Q: What is the target?

A: A GAF domain-containing protein from Mesorhizobium, possibly just one domain of it. The site is a largely helical surface, edged by loops, that mixes hydrophobic side chains with a few charged ones.

Q: The target sequence is: MTPAVHPFEPKQSKIEHPEPVPGASQLVALPFTAAIAGYLRSLGIADRTRVVLHRAVNREGGEYLQQLSAYSGIPYNSNAAGRMNAVTTGIMGKAFALQRIVRTRAYPTSDALLSDLKEDMKDIGDNRDIKTVALSYLAIPMRSPDESVAAILYADSFSFNAFADDDRLNCLVGMCDEFCLLLDNLTEQSLPGIRNYELTRGKAVEDSSTVYPRLQQVLEDHVTPKFAQLTSLNFEAGS

The starting binder, a 79-residue minibinder, is: MRRRRRDDRELSKEEEEIIEFQARFLKRMFKWSGRDNDKFIDMIEDFFEDLKEQFKRENDDDDDLAYLIEKLIERLRRL

This is the structural model for those sequences.
């Protein structure tokens, strides 16, 4: 079954065998996403729940969101680190365009969610087994001082209404705020071992034919995390 | 001779710095979770142990990452 959670594999790559992302480079994102995954697990949100960070990059011919590390959570896929997806891809593309947090709507019951999802899948001829579609999605953009999106925290879960509780969202946003503060202090000249991976994976172009449970945006501007200084997560290998 | 094997390898200055920053970052996450420090540390350590086991099963190329994660957990416990 195709996971409902991630963009298609890249349709085209100029690099015959892209290099794997070095483990040390993944340390920028992995402890942060692991802390979030652990927090969610502690709340009972553990049904196939995944957390990952993407950075925005400009490449020849377009803007992309690049996955910085392996997924934190289940299922694990080490080959996903470094993958580039068009900024129009799925929920992350919506958060990128809106520059606001996007999450699955709160539903009164899981049956109500599944009813809407089945209808929406039928409307576009999406024949996936509905049991392969995650029930909860979250994208939290982290904006640079000029309001552009520098990174997106992405999470999905097979747990019902996993990201609907506002207190939980505020806690997740607070963790993102601390991460933004950390990176503002770490992008200086001594940042260790982190490598620029803009050249290691092929570009991906994805059609927006994947159906998700219905989404809502969080309208309040001040909730969305923001860097004080950092304009991109384009780190160099350590000196 | 045994002390110079990879399990005992010296972290680079850059590796020490990112591990220190990440450990301090994880400690600060406690205030956002609403949990006591020991429970939060236990959650993070359990998750990292699961992640290390997954890396070992699926990708030998990430042995260095598993080592760095181990050092991060050790540092976190001392903070």
């Amino acid at each position: 079954m195709t996971p409902a959670v991630h963009p298609f594999e890249p349709k085209q790559s100029k690099i015959e065998h892209p290099e794997p992302v070095p483990g040390a480079s993944q340390l920028v994102a992995l402890p942060f996403t692991a802390a979030i995954a652990g927090y969610l697990r502690s709340l009972g949100i553990a049904d196939r729940t995944r957390v990952v960070l993407h950075r925005a990059v400009n490449r020849e011919g377009g803007e992309y969101l690049q996955q910085l590390s392996a997924y934190s959570g289940i299922p694990y896929n080490s080959n996903a680190a470094g993958r580039m997806n068009a900024v129009t891809t799925g929920i992350m593309g919506k958060a990128f365009a809106l520059q606001r947090i996007v999450r699955t709507r709160a539903y009164p019951t899981s049956d109500a969610l599944l009813s809407d999802l089945k209808e929406d899948m039928k409307d576009i001829g999406d024949n996936r087994d509905i049991k392969t579609v995650a029930l909860s999605y979250l994208a939290i953009p982290m904006r640079s001082p000029d309001e552009s999106v520098a990174a997106i925290l992405y999470a999905d879960s097979f747990s019902f209404n996993a990201f609907a509780d506002d207190d939980r969202l505020n806690c997740l946003v607070g963790m993102c705020d601390e991460f933004c503060l950390l990176l503002d202090n770490l992008t200086e000249q001594s940042l260790p071992g982190i490598r620029n991976y803009e050249l290691t994976r092929g570009k991906a172009v994805e059609d927006s034919s994947t159906v998700y449970p219905r989404l809502q945006q969080v309208l309040e501007d001040h909730v969305t995390p923001k860097f004080a200084q950092l304009t991109s997560l384009n780190f160099e290998a350590g000196s | 001779m045994r002390r110079r094997r990879r399990d005992d390898r010296e972290l680079s200055k850059e590796e020490e710095e990112i591990i220190e920053f990440q450990a301090r970052f994880l400690k600060r996450m406690f205030k956002w979770s609403g949990r006591d420090n020991d429970k939060f540390i236990d959650m993070i350590e359990d998750f990292f142990e699961d992640l290390k086991e997954q890396f070992k099963r699926e990708n030998d190329d990430d042995d260095d990452l598993a080592y760095l994660i181990e050092k991060l957990i050790e540092r976190l416990r001392r903070l």

How do they meet?

A: Every structure and binding outcome here is a prediction, with none measured. The binder's first helix runs from target Leu27 and Pro31 toward Glu178, its second lies along target Ala34 and Ser42, and its third covers target Leu27 and Leu30. This is the first working design, against which a variant is compared.

Q: What happens with Phe25→Trp/Leu65→Phe?

A: The variant is predicted to bind worse. Binder Phe25, in the first helix, sits against target Phe32, Glu178, Phe179 and Leu182, while Leu65, in the third, meets target Leu27 and its neighbors. With both enlarged, no reliable pose emerges. Crowding is plausible, but either change could be responsible.

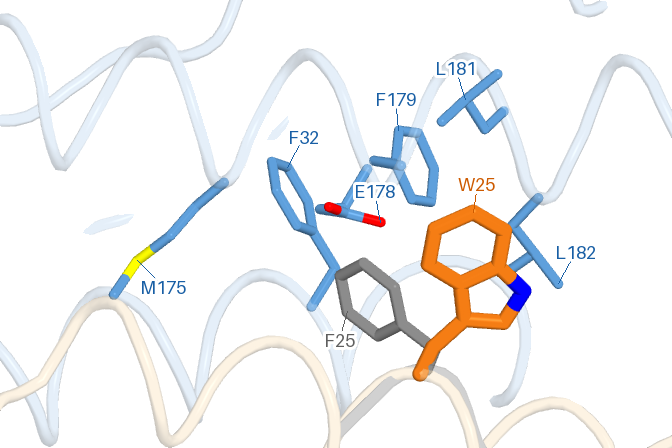
Phe25→Trp near target Phe32, Glu178, Phe179 and Leu182, with the old side chain gray, the new one orange and target residues blue. Throughout, dashed lines are the polar contacts of just the one model drawn; the text follows the consensus of the predictions, so the two can differ.

Q: And Glu15→Arg, in the first helix?

A: Predicted affinity falls. Glu15 has no lasting contact with the target, whereas arginine reaches target Ala24, and binder Phe55 picks up target Ser78. These added contacts do not explain the decline.

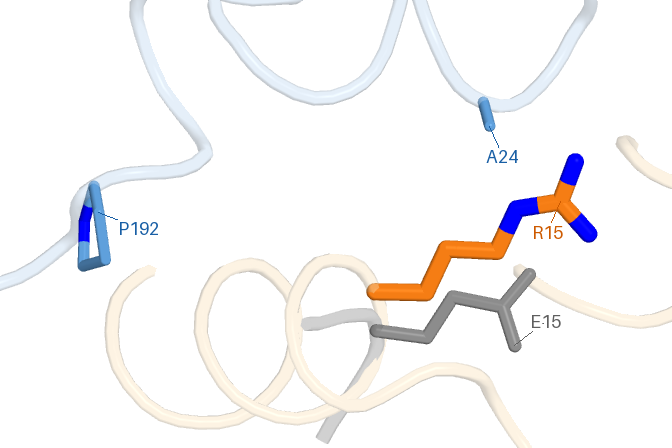
Glu15→Arg, with target Ala24 and Pro192.

Q: What about Met43→Tyr, in the second helix?

A: It is predicted to strengthen binding and joins the working design. Methionine touches only target Ser42; tyrosine also covers Gly38 and Arg41. Glycine leaves the face of a helix exposed, and a flat ring probably covers that space better than a thin, flexible chain.

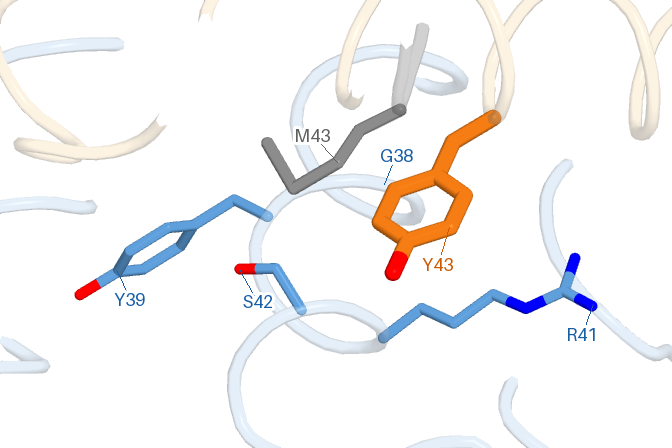
Met43→Tyr, with target Gly38, Tyr39, Arg41 and Ser42.

Q: How does Glu15→Lys fare?

A: It is predicted to destabilize the complex. Neither side chain holds a contact, and binder Phe55 leaves target Ala70. Since arginine also fares worse, reversing the charge here may be unfavorable, though no direct contact shows why.

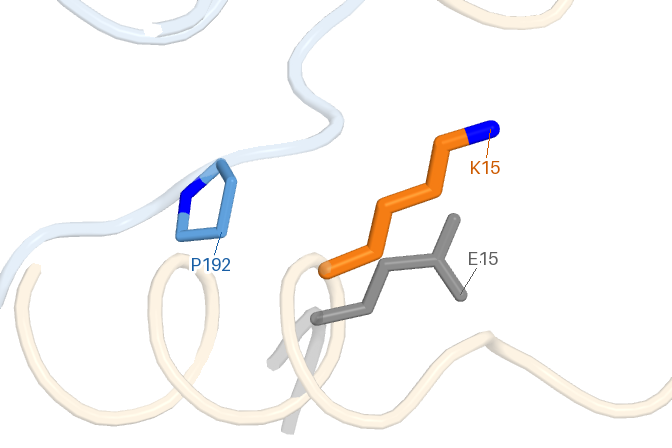
Glu15→Lys, with target Pro192.

Q: What does Arg28→Lys/Gln54→Met do?

A: Binding is predicted to weaken. Lysine keeps the first helix's salt bridge to target Glu178. In the second helix, Gln54 grazes the target loop around Asn79, where methionine finds no lasting hold, and binder Phe55 loses target Ala70. Keeping the salt bridge is not enough, but the cost cannot be assigned to one change.

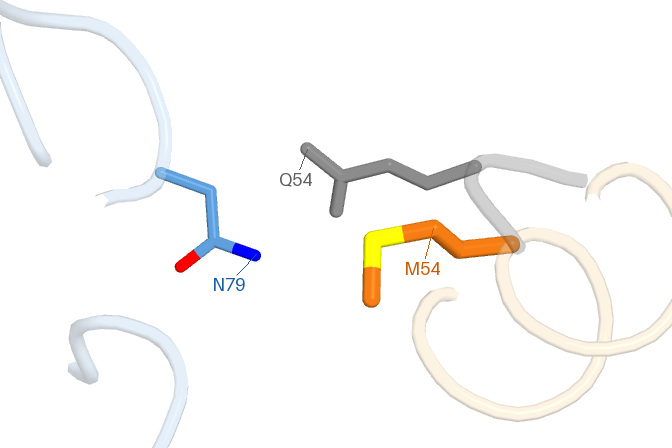
Gln54→Met near target Asn79, with the old binder overlaid on the new pose.

Q: And Arg28→Val/Leu68→Ile?

A: This pair is predicted to bind worse. Valine still touches target Glu178 but cannot form a salt bridge, while isoleucine, in the third helix, keeps leucine's contact with target Leu27. The binder shifts: its Phe25 and Tyr43 gain contacts, but its Gln22 loses a hydrogen bond to the backbone of target Val28. The lost polar anchors may outweigh the new packing.

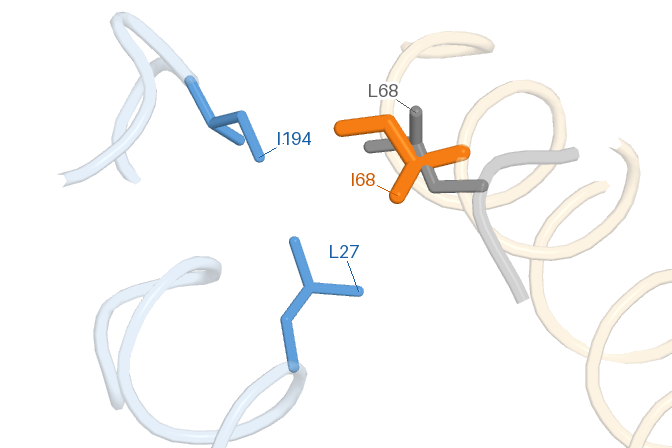
Leu68→Ile, with target Leu27 and Ile194.

Q: What comes of Ile18→Phe/Trp32→Leu, both in the first helix?

A: Predicted affinity rises, and both are carried forward. Ile18 touches target Leu27 and Pro192; phenylalanine reaches Leu27, Val28, Leu191 and Ile194, a hydrophobic cluster suited to a large ring. Leu32 gives up tryptophan's hydrogen bond to target Glu178 but still lies against Gly174 and Met175. That bond seems dispensable here, although the two changes are not tested separately.

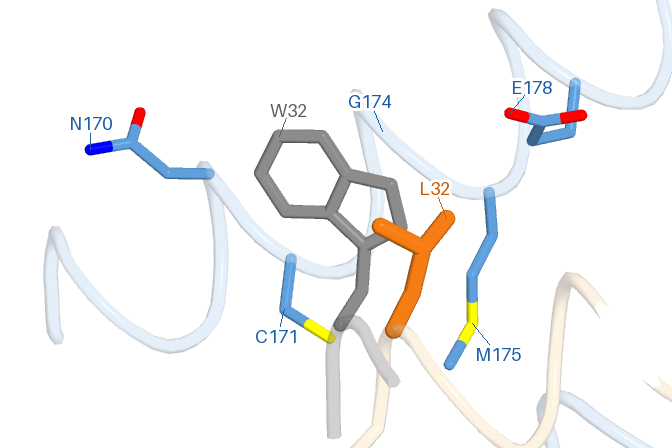
Trp32→Leu, with target Cys171, Gly174, Met175 and Glu178.

Q: What about Ser33→Ala/Leu65→Val?

A: Predicted affinity is about the same, so the working design stays. Alanine, in the first helix, touches target Tyr39 as serine does. Valine keeps target Leu27 but loses Gln26, and binder Phe21 slips off target Leu182. This modest trimming appears tolerated.

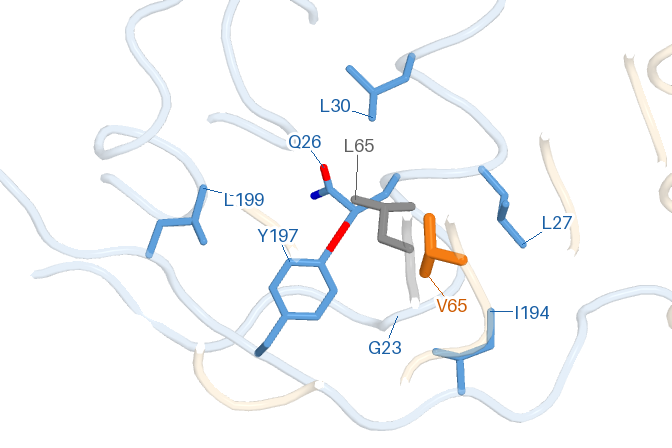
Leu65→Val, with target Gln26, Leu27 and Leu30.

Q: And Asp50→Gln/Glu58→Arg, in the second helix?

A: The pair is predicted to bind about equally well and is not adopted. Glutamine rests on target Tyr76, which aspartate only brushes. Glu58 hydrogen-bonds to target Ser78 and Asn79, whereas arginine bonds to Thr200 and the backbone of Leu199. Trading one set of polar partners for another may simply balance out.

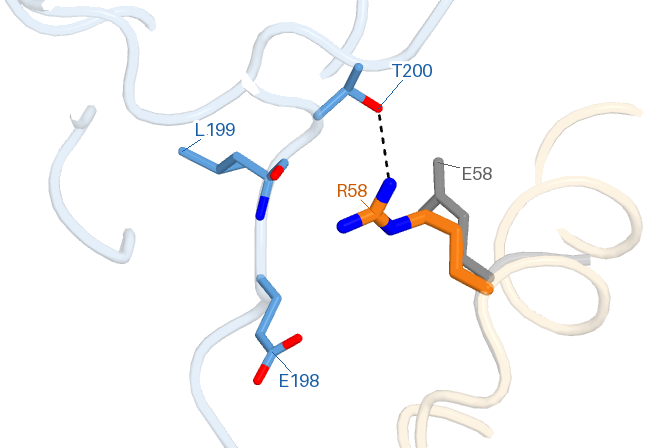
Glu58→Arg near target Glu198, Leu199 and Thr200, with the old binder overlaid on the new pose.

Q: How does Phe40→Ser/Asp62→Met turn out?

A: It is predicted to stabilize the complex and becomes the working design. Phe40, in the second helix, lies on target Gly38 and Tyr39, contacts that serine drops. In the binder's loop, Asp62 skims target Thr200, and methionine only skims Gln26 and Glu198. Other contacts go too, including the hydrogen bond from binder Arg35 to target Ser42. The contacts do not account for the gain, though removing a negative charge near target Glu198 might help.

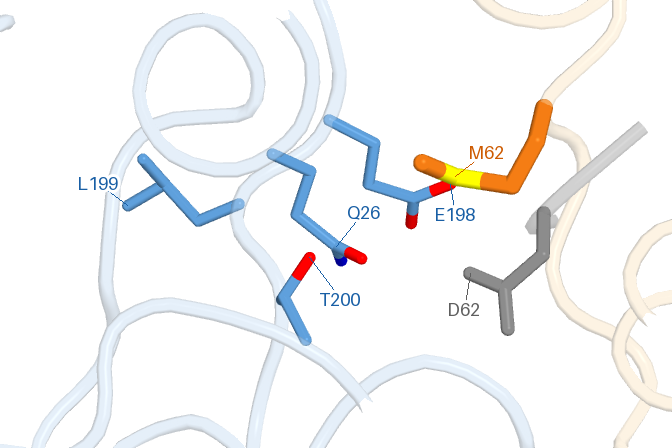
Asp62→Met, with target Gln26, Glu198, Leu199 and Thr200.

Q: What follows from Leu32→Glu/Met62→Tyr?

A: The complex is predicted to be destabilized. Leucine's packing on target Gly174 and Met175 gives way to a negative charge close to target Glu178, a likely repulsion. Tyrosine loses even methionine's faint contacts. Binder Gln22 also loses its hydrogen bond to the backbone of target Leu27, suggesting a disturbance along the first helix.

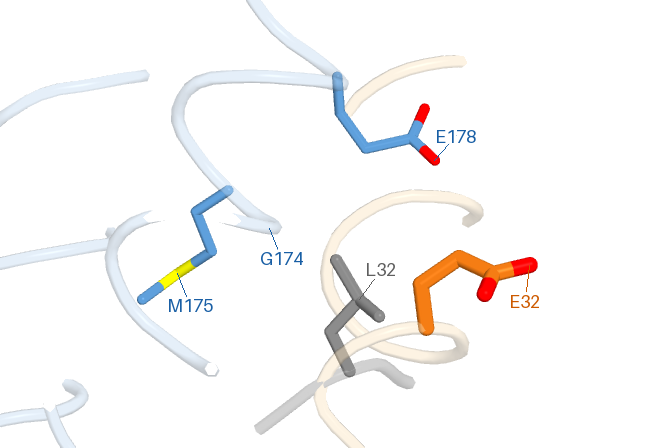
Leu32→Glu, with target Gly174, Met175 and Glu178.

Q: And Phe21→Lys/Ile44→Val?

A: This variant is predicted to bind better, and both changes stay. In the first helix, Phe21 rests on target Leu186, while lysine only brushes that residue, Leu182, Asn185 and Ser190. In the second, valine keeps isoleucine's contacts with target Ala34 and Ala35, and binder Gln54 gains target Ser78. Lysine may suit a partly polar rim, or valine may seat the helix more closely; the contacts do not settle it.

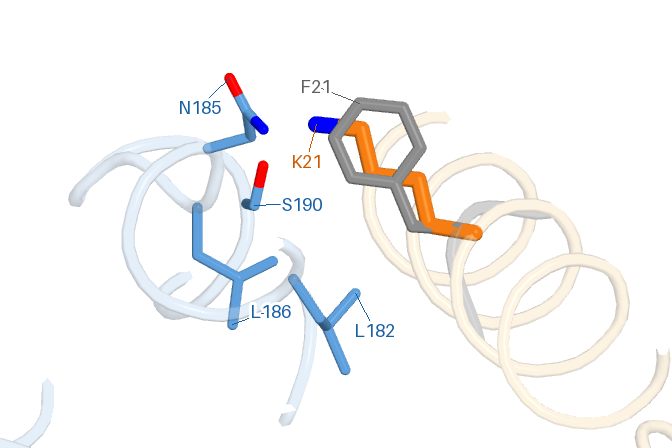
Phe21→Lys, with target Leu182, Asn185, Leu186 and Ser190.

Q: What about Asp64→Ala/Leu68→Ile, in the third helix?

A: Predicted affinity holds roughly level, and the working design is unchanged. Alanine touches target Tyr197 as aspartate does, while isoleucine keeps target Leu27 but loses Tyr197. Binder Glu17 gains a hydrogen bond to target Ser190, and binder Gln54 loses Ser78. Isoleucine's tolerance here hints that the earlier Arg28→Val/Leu68→Ile decline owes more to losing arginine.

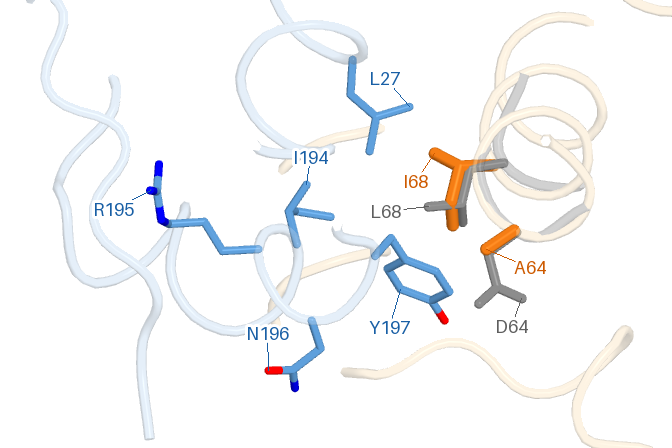
Leu68→Ile and Asp64→Ala, with target Leu27, Ile194 and Tyr197.

Q: What does Phe48→Leu/Asp60→Glu do?

A: It is predicted to weaken binding. Phe48, in the second helix, presses on target Leu30, which the smaller leucine scarcely reaches. In the binder's loop, glutamate loses aspartate's slight touch on target Asn79. Binder Phe18 gains target Leu191, but Gln54 leaves target Ser78. Thinner hydrophobic packing is a plausible cause, though it is not isolated.

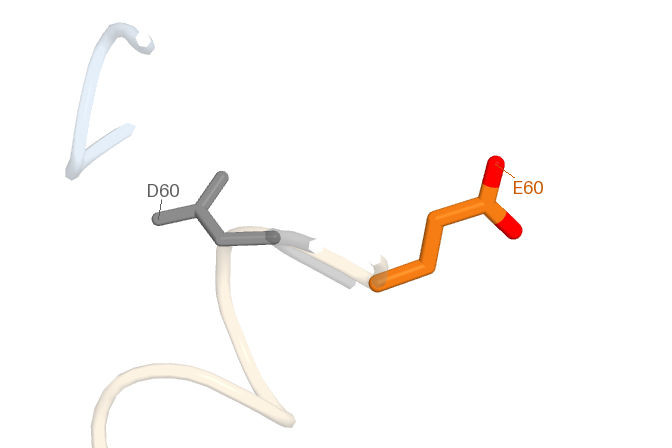
Asp60→Glu, with the old binder overlaid on the new pose and no target residue near enough to draw.

Q: And Phe25→Tyr/Leu32→Pro?

A: Predicted affinity falls sharply. Tyrosine leaves phenylalanine's contacts with target Phe32, Glu178 and Phe179, lying instead on Leu181 and Leu182 and hydrogen-bonding to Asn185. Proline loses target Gly174 and Met175, and binder Arg35 comes off target Ser42 and Leu43. The hydroxyl may be unwelcome in the hydrophobic pocket, and proline, lacking a backbone NH, may distort the helix. Either or both could be responsible.

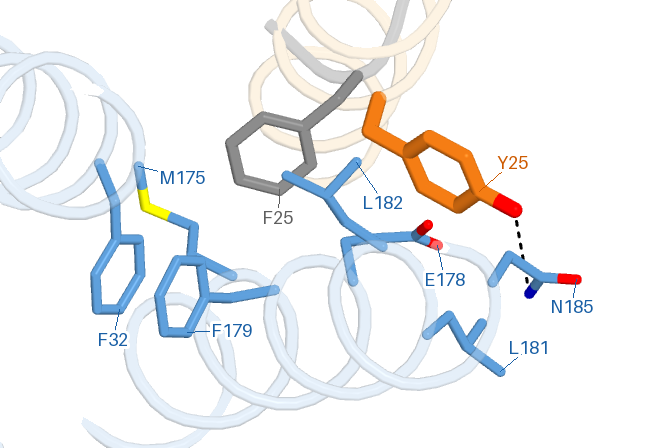
Phe25→Tyr, with target Phe32, Glu178, Phe179, Leu181, Leu182 and Asn185.

Q: Which design comes out best overall?

A: The one combining Ile18→Phe/Phe21→Lys/Trp32→Leu/Phe40→Ser/Met43→Tyr/Ile44→Val/Asp62→Met. It is predicted to bind far better than the start, with a confidently modelled interface.

Its sequence is: MRRRRRDDRELSKEEEEFIEKQARFLKRMFKLSGRDNDKSIDYVEDFFEDLKEQFKRENDDMDDLAYLIEKLIERLRRL

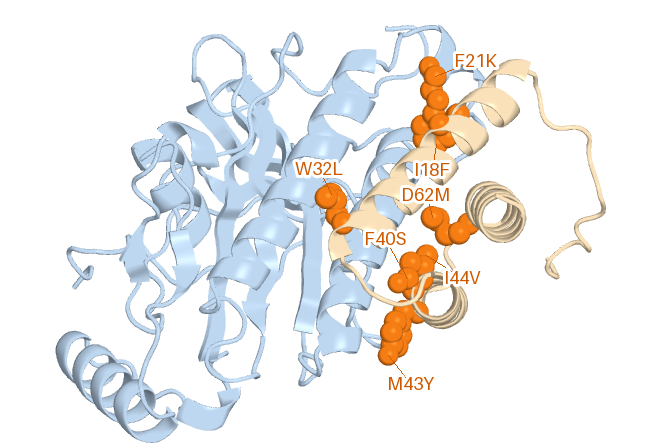
The final complex, with the target pale blue, the binder pale orange and side chains that differ from the start as orange spheres.

Q: What does this target want from a binder?

A: The predictions favor a hydrophobic first-helix face with polar anchors. Binder Phe18 covers target Leu27, Val28 and Ile194; Phe25 sits against target Phe32, Phe179 and Leu182; and Met29 and Leu32 meet target Met175. Binder Gln22 hydrogen-bonds to the backbone of target Leu27 and Val28, and Arg28 pairs with target Glu178.

Beyond that helix, they favor tyrosine at binder position 43 over target Gly38, Arg41 and Ser42, the clearest single gain. Binder Val44 fits against target Ala34 and Ala35, Phe47 and Phe48 cover target Leu30, and aliphatic side chains at 65 and 68 cover target Leu27. Binder positions 21 and 40 need not be aromatic.

They disfavor a positive charge at binder position 15. With less certainty, because these changes come in pairs, they also argue against enlarging Phe25, replacing Arg28, shrinking Phe48, or placing glutamate or proline at binder position 32.